Engineer: The target is UPF0125 protein V0R53_23020: MQVEVAYATAEQQWLLTVDVAPGTTLREAVRLSGVAEQVPGLDINACPLGIFGKVVRDADQQVVVAGDRIELYRPLLIDPKEVRKQRADKVARVFKKAKR

The starting antibody Fv, numbered sequentially along each chain, is: VH: QVQLQQSGAELARPGASVKLSCKASGYNFNYGVMQWLKQRPGQGLEWIGAIDPLFGYSKFTQKFKDKATLTADKSSTTAYMQLSSLASEDSAVYYCARAELGDGRLDYWGQGTTLTVSS VL: QAVVTQESALTTSPGETVTLTCRSSTGAVTESHGANWVQEKPDHLFTGLIGGTSIRNPGVPARFSGSLIGDKAALIITGAQTEDEAIYFCALWFRSYLVFGGGTKLTVL

Backbone model:
């Protein structure tokens, strides 16, 4: 079955198509896509994964569905005080944001 | 203070097009998927579709895929919805709402834009 | 294709606990549906109350809570107040698509 893997920075986007077997997890689909070879410094084993802006918290166990676009989110490595300020809603955000 | 400020009321003729706007402020525009909804008088909310400005990617219901076009301008932090080939059933109040990146919570809503299509 | 179903109307009294429910035509509602509860008050005033099943948005009073009960999502108002008279919409995520229920009109007498 066919799925997509997407990664973006402020300057550039990557969109890769990968054919995977039924039962492939989101994380494994990302590994099979080859995105790590195209984006230096991207840690595909640790970055948050999501579907259309929603993080999949069990991406190592959740299987893909045909036509999924798996999104890789950048770890937020910028000012931790800025991340805390943006979390005034009391809800823990599970993925780190890219530099603005 | 997250705010979604929508454009003003529109009056249009059948067959025309209209472009509605939703100006976002108070958060990083790339980190929130912008939803668009329709409410006709006396009816509930209907999801039209959404745009993810981070990836430049839109999704629509089947009903609206040929009716609506979604765009986003990162420099002005404004989302747009164009409705084409207007008909009387397009008369409604249209809302933008943010789905927060992470849990998809519809935490902030625009005030709505009334569209009237009259012959 | 998926249909989200809510009670059309419920009546309660100030101080009572009332539970609104949200059901999916596709089967049990789970955490992956990320249930949202949205309040509509007169003159088209929309407020997001809860999303991710149980996560209260900033500024939302603590009397509003969300959970899964059986096969449904639920909005629980513990100690309803007269200003809680409103229409409450449930919305469920189906992967990348969002589906709204028809709304529950809550009357507080």
């Amino acid at each position: 079955m066919q799925v997509e893997v997407a990664y973006a920075t402020a300057e550039q986007q990557w969109l890769l198509t990968v054919d995977v077997a039924p039962g492939t997890t989101l994380r494994e689909a990302v590994r099979l896509s080859g995105v790590a070879e195209q984006v230096p410094g991207l840690d595909i084993n640790a970055c948050p994964l999501g579907i259309f802006g929603k993080v999949v918290r069990d991406a190592d166990q959740q299987v893909v569905v045909a036509g999924d676009r798996i999104e890789l989110y950048r770890p937020l490595l910028i000012d931790p005080k800025e991340v805390r300020k943006q979390r005034a809603d009391k809800v823990a955000r599970v993925f780190k944001k890219a530099k603005r | 203070q997250v705010q979604l400020q929508q454009s003003g009321a529109e009056l249009a003729r059948p067959g025309a097009s209209v472009k509605l706007s939703c100006k976002a402020s108070g958060y990083n525009f790339n980190y929130g998927v912008m939803q668009w909804l329709k409410q006709r008088p006396g009816q509930g909310l209907e999801w039209i579709g959404a745009i993810d400005p981070l990836f430049g990617y839109s999704k629509f219901t089947q009903k609206f895929k040929d009716k609506a076009t979604l765009t986003a301008d990162k420099s002005s932090t404004t989302a747009y919805m164009q409705l084409s080939s207007l008909a009387s059933e397009d008369s409604a109040v249209y809302y933008c709402a943010r789905a927060e990146l992470g849990d998809g919570r519809l935490d902030y809503w625009g005030q709505g834009t009334t569209l009237t299509v009259s012959s | 294709q998926a249909v989200v179903t809510q009670e059309s109307a419920l009546t309660t009294s100030p101080g009572e606990t009332v539970t609104l429910t949200c059901r999916s035509s596709t089967g049990a509602v789970t955490e992956s549906h990320g249930a949202n509860w949205v309040q509509e008050k007169p003159d088209h005033l929309f407020t997001g109350l809860i999303g991710g099943t149980s996560i209260r948005n900033p500024g939302v009073p603590a009397r509003f809570s969300g959970s899964l009960i059986g096969d449904k999502a639920a909005l629980i108002i513990t100690g309803a107040q007269t200003e809680d008279e409103a229409i409450y919409f449930c919305a469920l995520w189906f992967r990348s698509y969002l589906v709204f229920g028809g709304g529950t009109k809550l009357t507080v007498l």

Analyst: All structures and binding changes here are computational predictions, not observations.

Engineer: What happens with heavy L101→A and light I55→Y?

Analyst: L101, in CDR-H3, rests against target G53 and Y73; I55, in CDR-L2, has no stable contact. The pair is expected to hurt. Alanine gains a backbone hydrogen bond to target V55 but gives up the packing, and Y55 engages nothing. The binder shifts and heavy L54 and G102 lose their backbone bonds, which probably outweighs the gain.

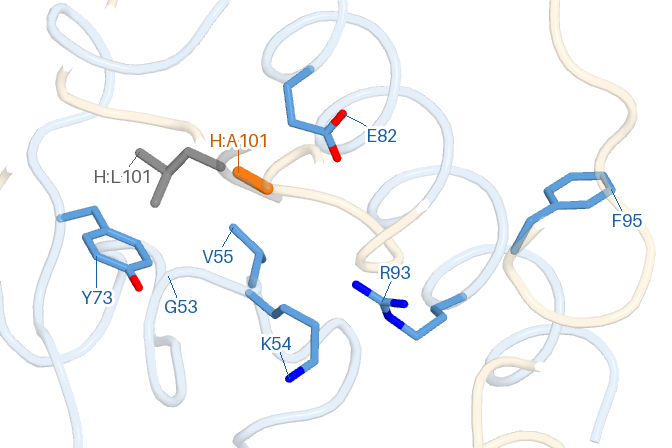
Heavy L101→A near target G53, V55 and Y73, with the old side chain gray, the new orange and the target blue. Dashes in these pictures mark polar contacts in a single prediction; the text counts only contacts that most of the models share.

Engineer: How about heavy F55→I and Y57→W, in CDR-H2?

Analyst: F55 lies across target A6, Y7, A8 and E71, while Y57 meets target F52 and R69. These mutations are expected to hurt. Isoleucine keeps only A8, and tryptophan trades F52 for A6 and E71. Losing the phenylalanine's broad coverage is a plausible cause.

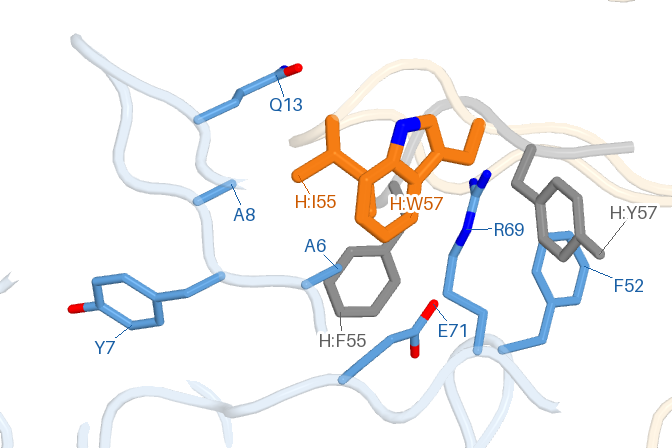
Heavy F55→I and Y57→W with target A6, A8, F52 and E71.

Engineer: And heavy G56→D with Y57→H?

Analyst: G56, in the same loop, has no lasting contact, unlike Y57 on target F52 and R69. This candidate is expected to help and becomes the parent. Histidine keeps both partners and aspartate adds none, so the contacts don't explain the gain.

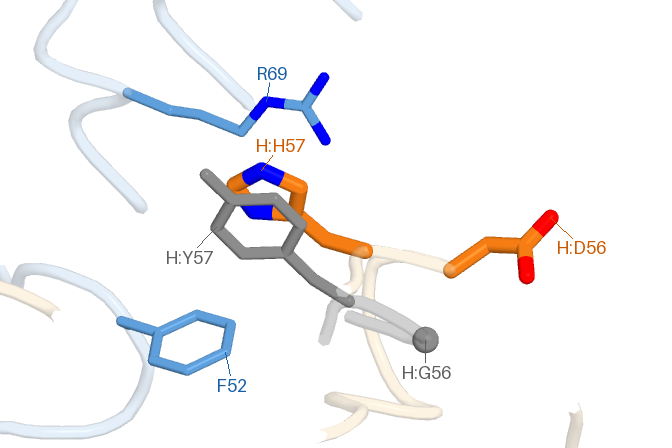
Heavy Y57→H and G56→D near target F52 and R69.

Engineer: What do heavy D52→S and S58→T do?

Analyst: Within CDR-H2, D52 presses on target F52 close to acidic target E71; S58 makes no consistent contact. Together they are expected to help, and both carry forward. The pose moves, and each new residue just grazes F52. Relief of repulsion between two carboxylates is the likeliest reason.

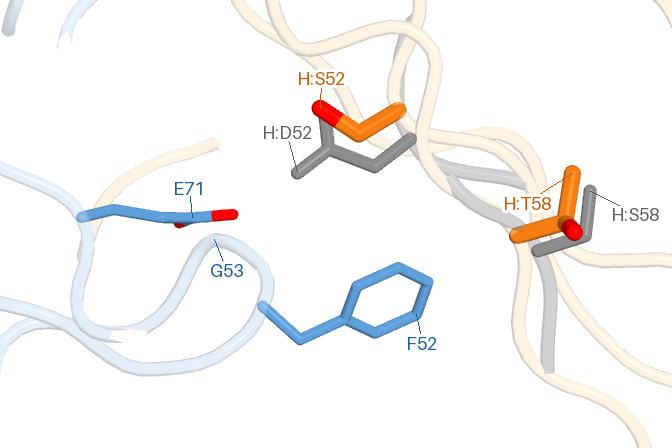
Heavy D52→S and S58→T near target F52 and E71.

Engineer: Suppose we combine heavy N30→L, heavy S52→N and light R95→N.

Analyst: N30, in CDR-H1, brushes target A10, and S52 brushes target F52. R95, in CDR-L3, hydrogen-bonds with target K54 and V63, lies against V65 and forms a salt bridge with D68. The combination is expected to hurt badly. L30 still only brushes A10, and N52 gains F52 packing and a bond to target E71, but N95 retains just the K54 bond. Losing arginine's reach and charge probably dominates.

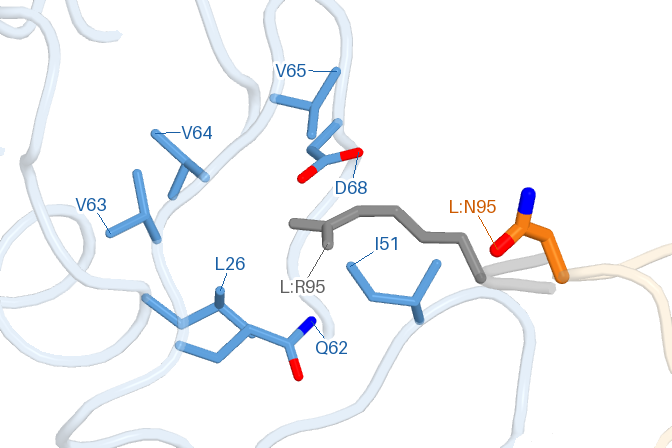
Light R95→N near target V63, V65 and D68.

Engineer: What about heavy D56→G, heavy G104→N and light S96→E?

Analyst: D56 skims target Q13, G104 in CDR-H3 skims target K54, and S96 in CDR-L3 sits against target F52. This set is expected to hurt considerably. N104 packs against K54 and E96 adds target I51, but the glutamate lands near acidic target D68, and light R95 loses its K54 bond. Charge repulsion may contribute.

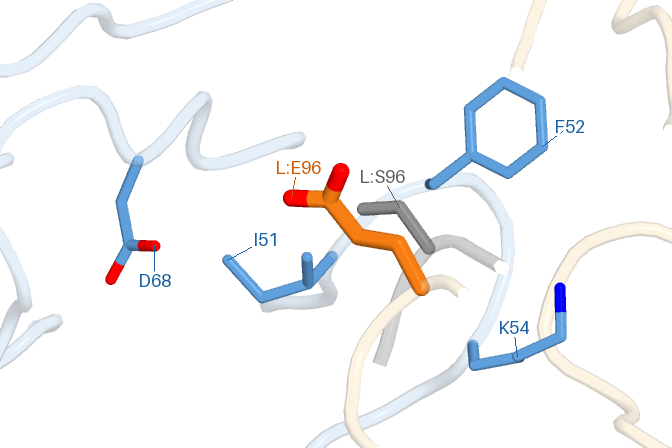
Light S96→E with target I51, F52 and D68.

Engineer: And heavy N30→L and S52→N, this time with heavy P53→I?

Analyst: The old residues lightly touch target A10, F52 and Q13, respectively. The trio is expected to help, giving a new parent. L30 settles on A10, while N52 packs against F52 and hydrogen-bonds to target E71, as a neutral amide can without repulsion. I53 has no stable contact but might reshape CDR-H2. The result also points to light R95→N as the earlier liability, without isolating it.

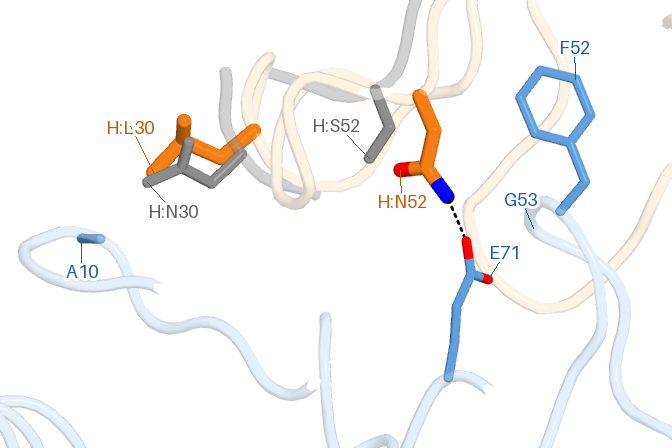
Heavy S52→N and N30→L with target A10, F52 and E71.

Engineer: How do heavy I51→L and F55→L fare?

Analyst: I51, in CDR-H2, grazes target F52; F55 now spans target A6, Y7, A8, E71 and Y73. The change is expected to hurt. L51 behaves like its predecessor, but L55 loses Y73, suggesting that leucine cannot cover as much as the ring.

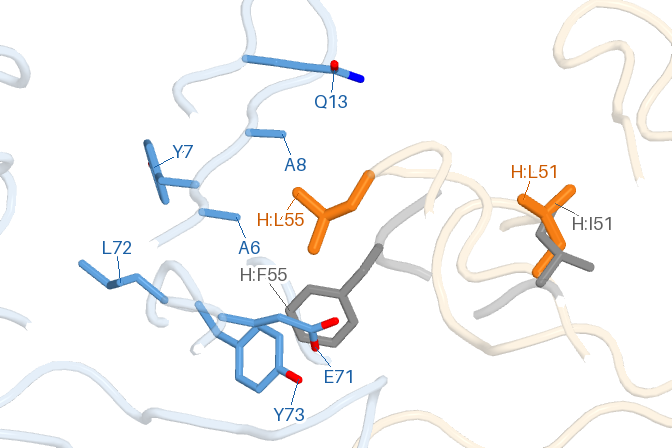
Heavy F55→L and I51→L near target A6, A8, E71 and Y73.

Engineer: What of heavy D56→T, heavy H57→W and light S96→V?

Analyst: D56 skims target Q13, H57 contacts target F52 and R69, and S96 contacts F52. Swapping all three is expected to hurt. Those contacts survive, and W57 even hydrogen-bonds to target E71, so the cause is unclear.

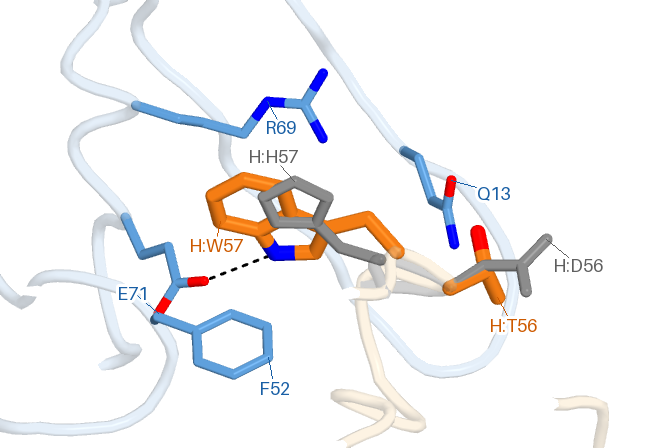
Heavy H57→W and D56→T near target Q13, F52, R69 and E71, with the parent overlaid on the new pose.

Engineer: What if we restore the starting residues with heavy H57→Y and T58→S?

Analyst: H57 leans on target F52 and R69, and T58 hardly reaches F52. Little change is expected, so the parent stays. Tyrosine keeps both contacts and adds a hydrogen bond to target E71. Either ring appears to serve.

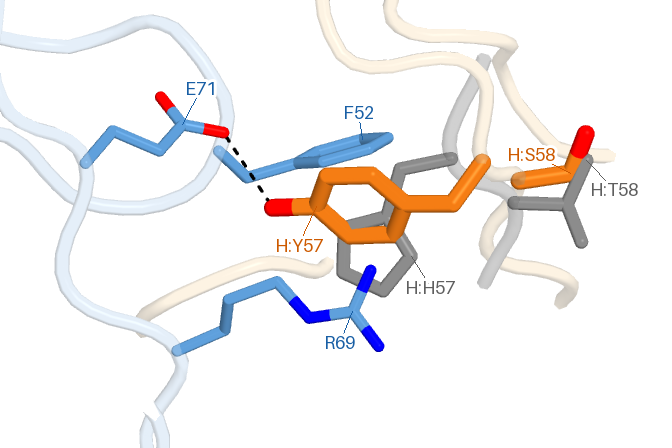
Heavy H57→Y and T58→S with target F52, R69 and E71.

Engineer: And heavy F55→L with L101→I?

Analyst: Both old residues meet target Y73, with F55 also covering target A6 through A8 and E71. This pairing is expected to hurt. I101 holds Y73, but L55 again lets go, strengthening the case for phenylalanine. The pose shifts too, exchanging some backbone bonds and adding a salt bridge from heavy D103 to target R57.

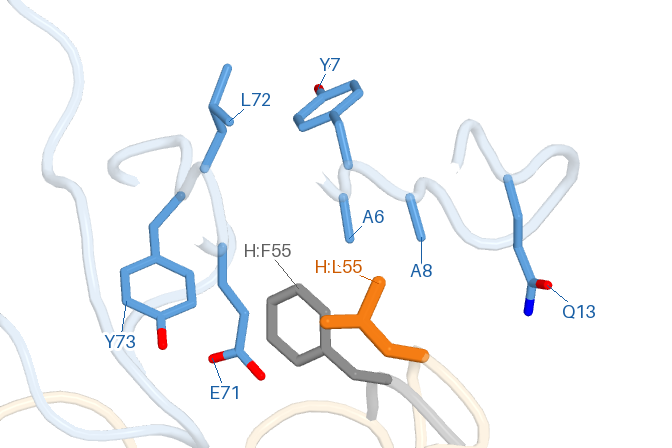
Heavy F55→L near target A6, A8, E71 and Y73.

Engineer: How about heavy H57→D and E100→I?

Analyst: H57 sits on target F52 and R69; E100, in CDR-H3, grazes target G53. They are expected to make little difference, and neither is kept. I100 remains peripheral. D57 forms a salt bridge with R69 but approaches target E71, so attraction and repulsion may cancel.

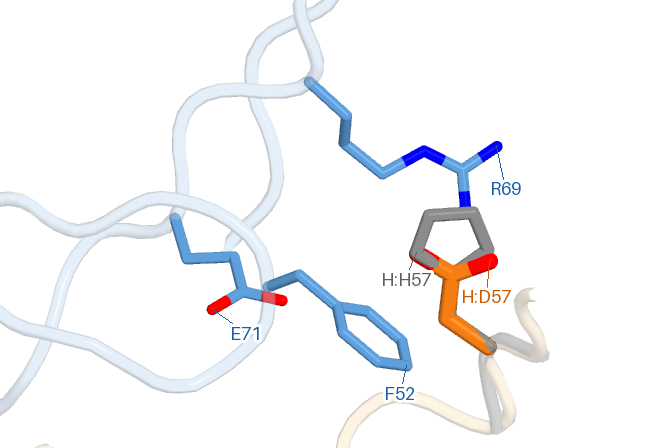
Heavy H57→D with target F52, R69 and E71, with the parent superimposed.

Engineer: What comes of heavy L54→K and light S96→N?

Analyst: L54, in CDR-H2, packs against target A8 and T9, and its backbone bonds to target Q13. S96 rests on target F52. The two are expected to hurt. Lysine keeps those contacts and adds a bond to A8's backbone, while N96 only skims F52 and target I51. Looser packing, or the cost of partly burying a charge, could be responsible.

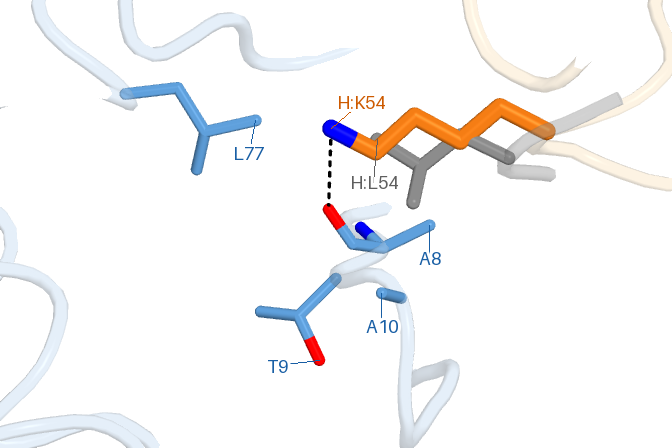
Heavy L54→K beside target A8 and T9.

Engineer: Consider heavy L30→N, Y31→E and L54→Y.

Analyst: L30 covers target A10, its CDR-H1 neighbor Y31 meets target L77, and L54 covers target A8 and T9. Overall, this is expected to hurt. E31 gains a salt bridge to target R74, and Y54 reaches L77 and bonds to A8's backbone. However, the A10 and T9 contacts vanish, and that packing may matter more.

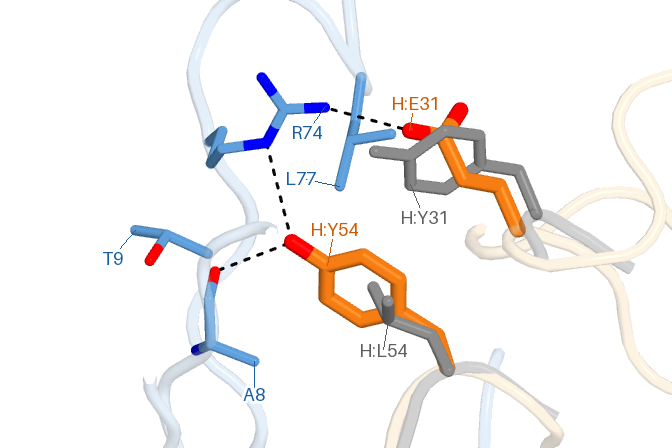
Heavy L54→Y and Y31→E near target A8, T9, R74 and L77, with the parent superimposed.

Engineer: And heavy L30→I with A50→H?

Analyst: L30 lies against target A10, and A50, in CDR-H2, against target F52. These are expected to hurt severely. Both contacts persist, but the binder shifts. Histidine may crowd F52 where a methyl group fits, though the contacts alone don't establish that.

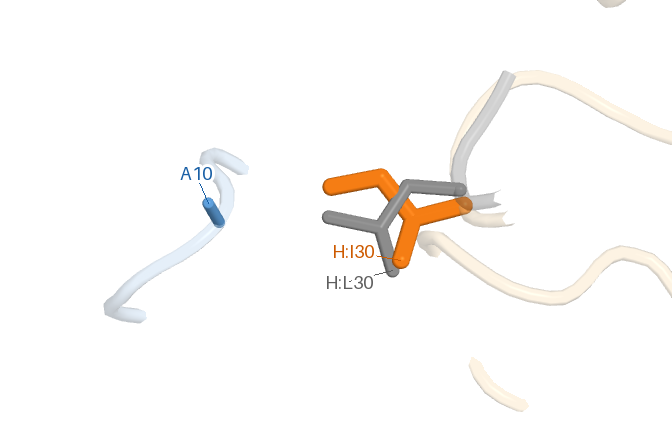
Heavy L30→I beside target A10, with the parent superimposed.

Engineer: What about heavy L30→P, D56→S and G102→D?

Analyst: L30 meets target A10 and D56 grazes target Q13. G102, in CDR-H3, forms backbone-to-backbone bonds with target G53 and V55. The candidate is expected to hurt. P30 and S56 disengage, and both D102 and neighboring heavy D103 lose their G53 bonds. Glycine's flexibility may be what allows that backbone pairing.

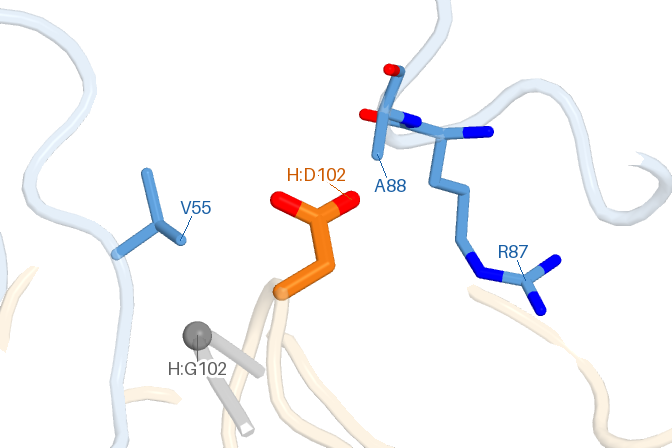
Heavy G102→D near target V55, with the parent superimposed.

Engineer: And heavy L30→Y, heavy L54→Y and light S96→M?

Analyst: The leucines cover target A10, A8 and T9, and S96 touches target F52. These mutations are expected to hurt. M96 keeps F52, and Y54 hydrogen-bonds to A8 and target R74, but the A10, T9 and Q13 contacts go. Leucines seem to fit this stretch better than tyrosines.

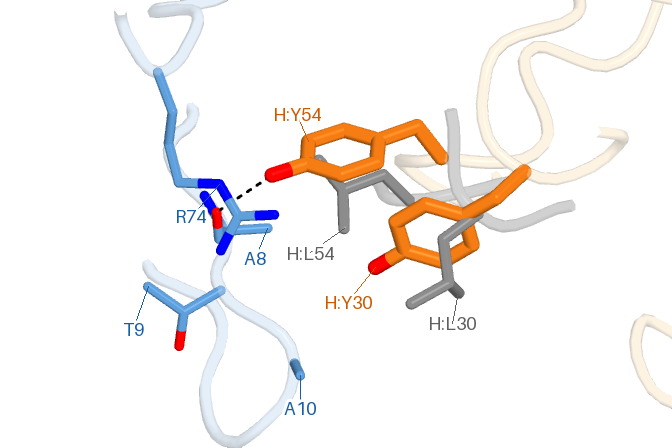
Heavy L54→Y and L30→Y near target A8, T9, A10 and R74.

Engineer: Which design comes out best?

Analyst: The parent carrying heavy N30→L, D52→N, P53→I, G56→D, Y57→H and S58→T. It is predicted to bind far better than the start, with a confidently modelled interface.

Its sequence is: VH: QVQLQQSGAELARPGASVKLSCKASGYNFLYGVMQWLKQRPGQGLEWIGAINILFDHTKFTQKFKDKATLTADKSSTTAYMQLSSLASEDSAVYYCARAELGDGRLDYWGQGTTLTVSS VL: QAVVTQESALTTSPGETVTLTCRSSTGAVTESHGANWVQEKPDHLFTGLIGGTSIRNPGVPARFSGSLIGDKAALIITGAQTEDEAIYFCALWFRSYLVFGGGTKLTVL

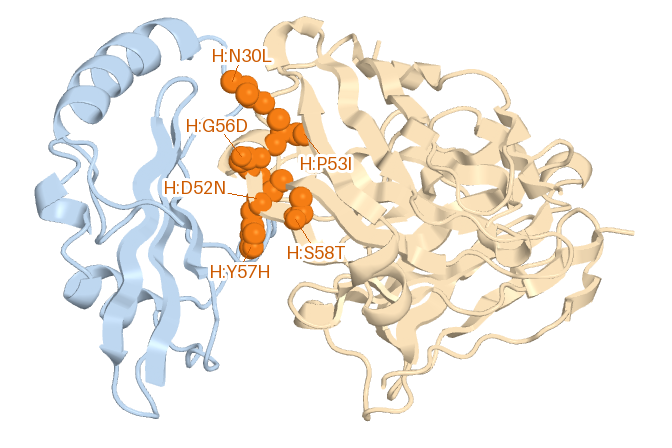
The final complex, with the target pale blue, the binder pale orange and side chains that differ from the start as orange spheres.

Engineer: So what does this target want from a binder?

Analyst: The predictions favor surrounding target F52 with a small heavy A50, a neutral N52 that also bonds to target E71, heavy K59 and light S96. Heavy 57 joins them and appears to tolerate histidine, tyrosine or aspartate. They favor aromatic heavy F55 across target A6 through A8, E71 and Y73, with leucines at heavy 30, 54 and 101 against target A10, T9 and Y73. Heavy G102 pairs with the backbone of target G53 and V55, light W93 rests on target K54, and light R95 supplies a long, positive side chain for target D68.

They disfavor uncompensated acids near target E71 or D68, bulk at heavy 50, and giving up packing for extra polar contacts. Because every candidate combines mutations, these preferences for individual positions remain inferences.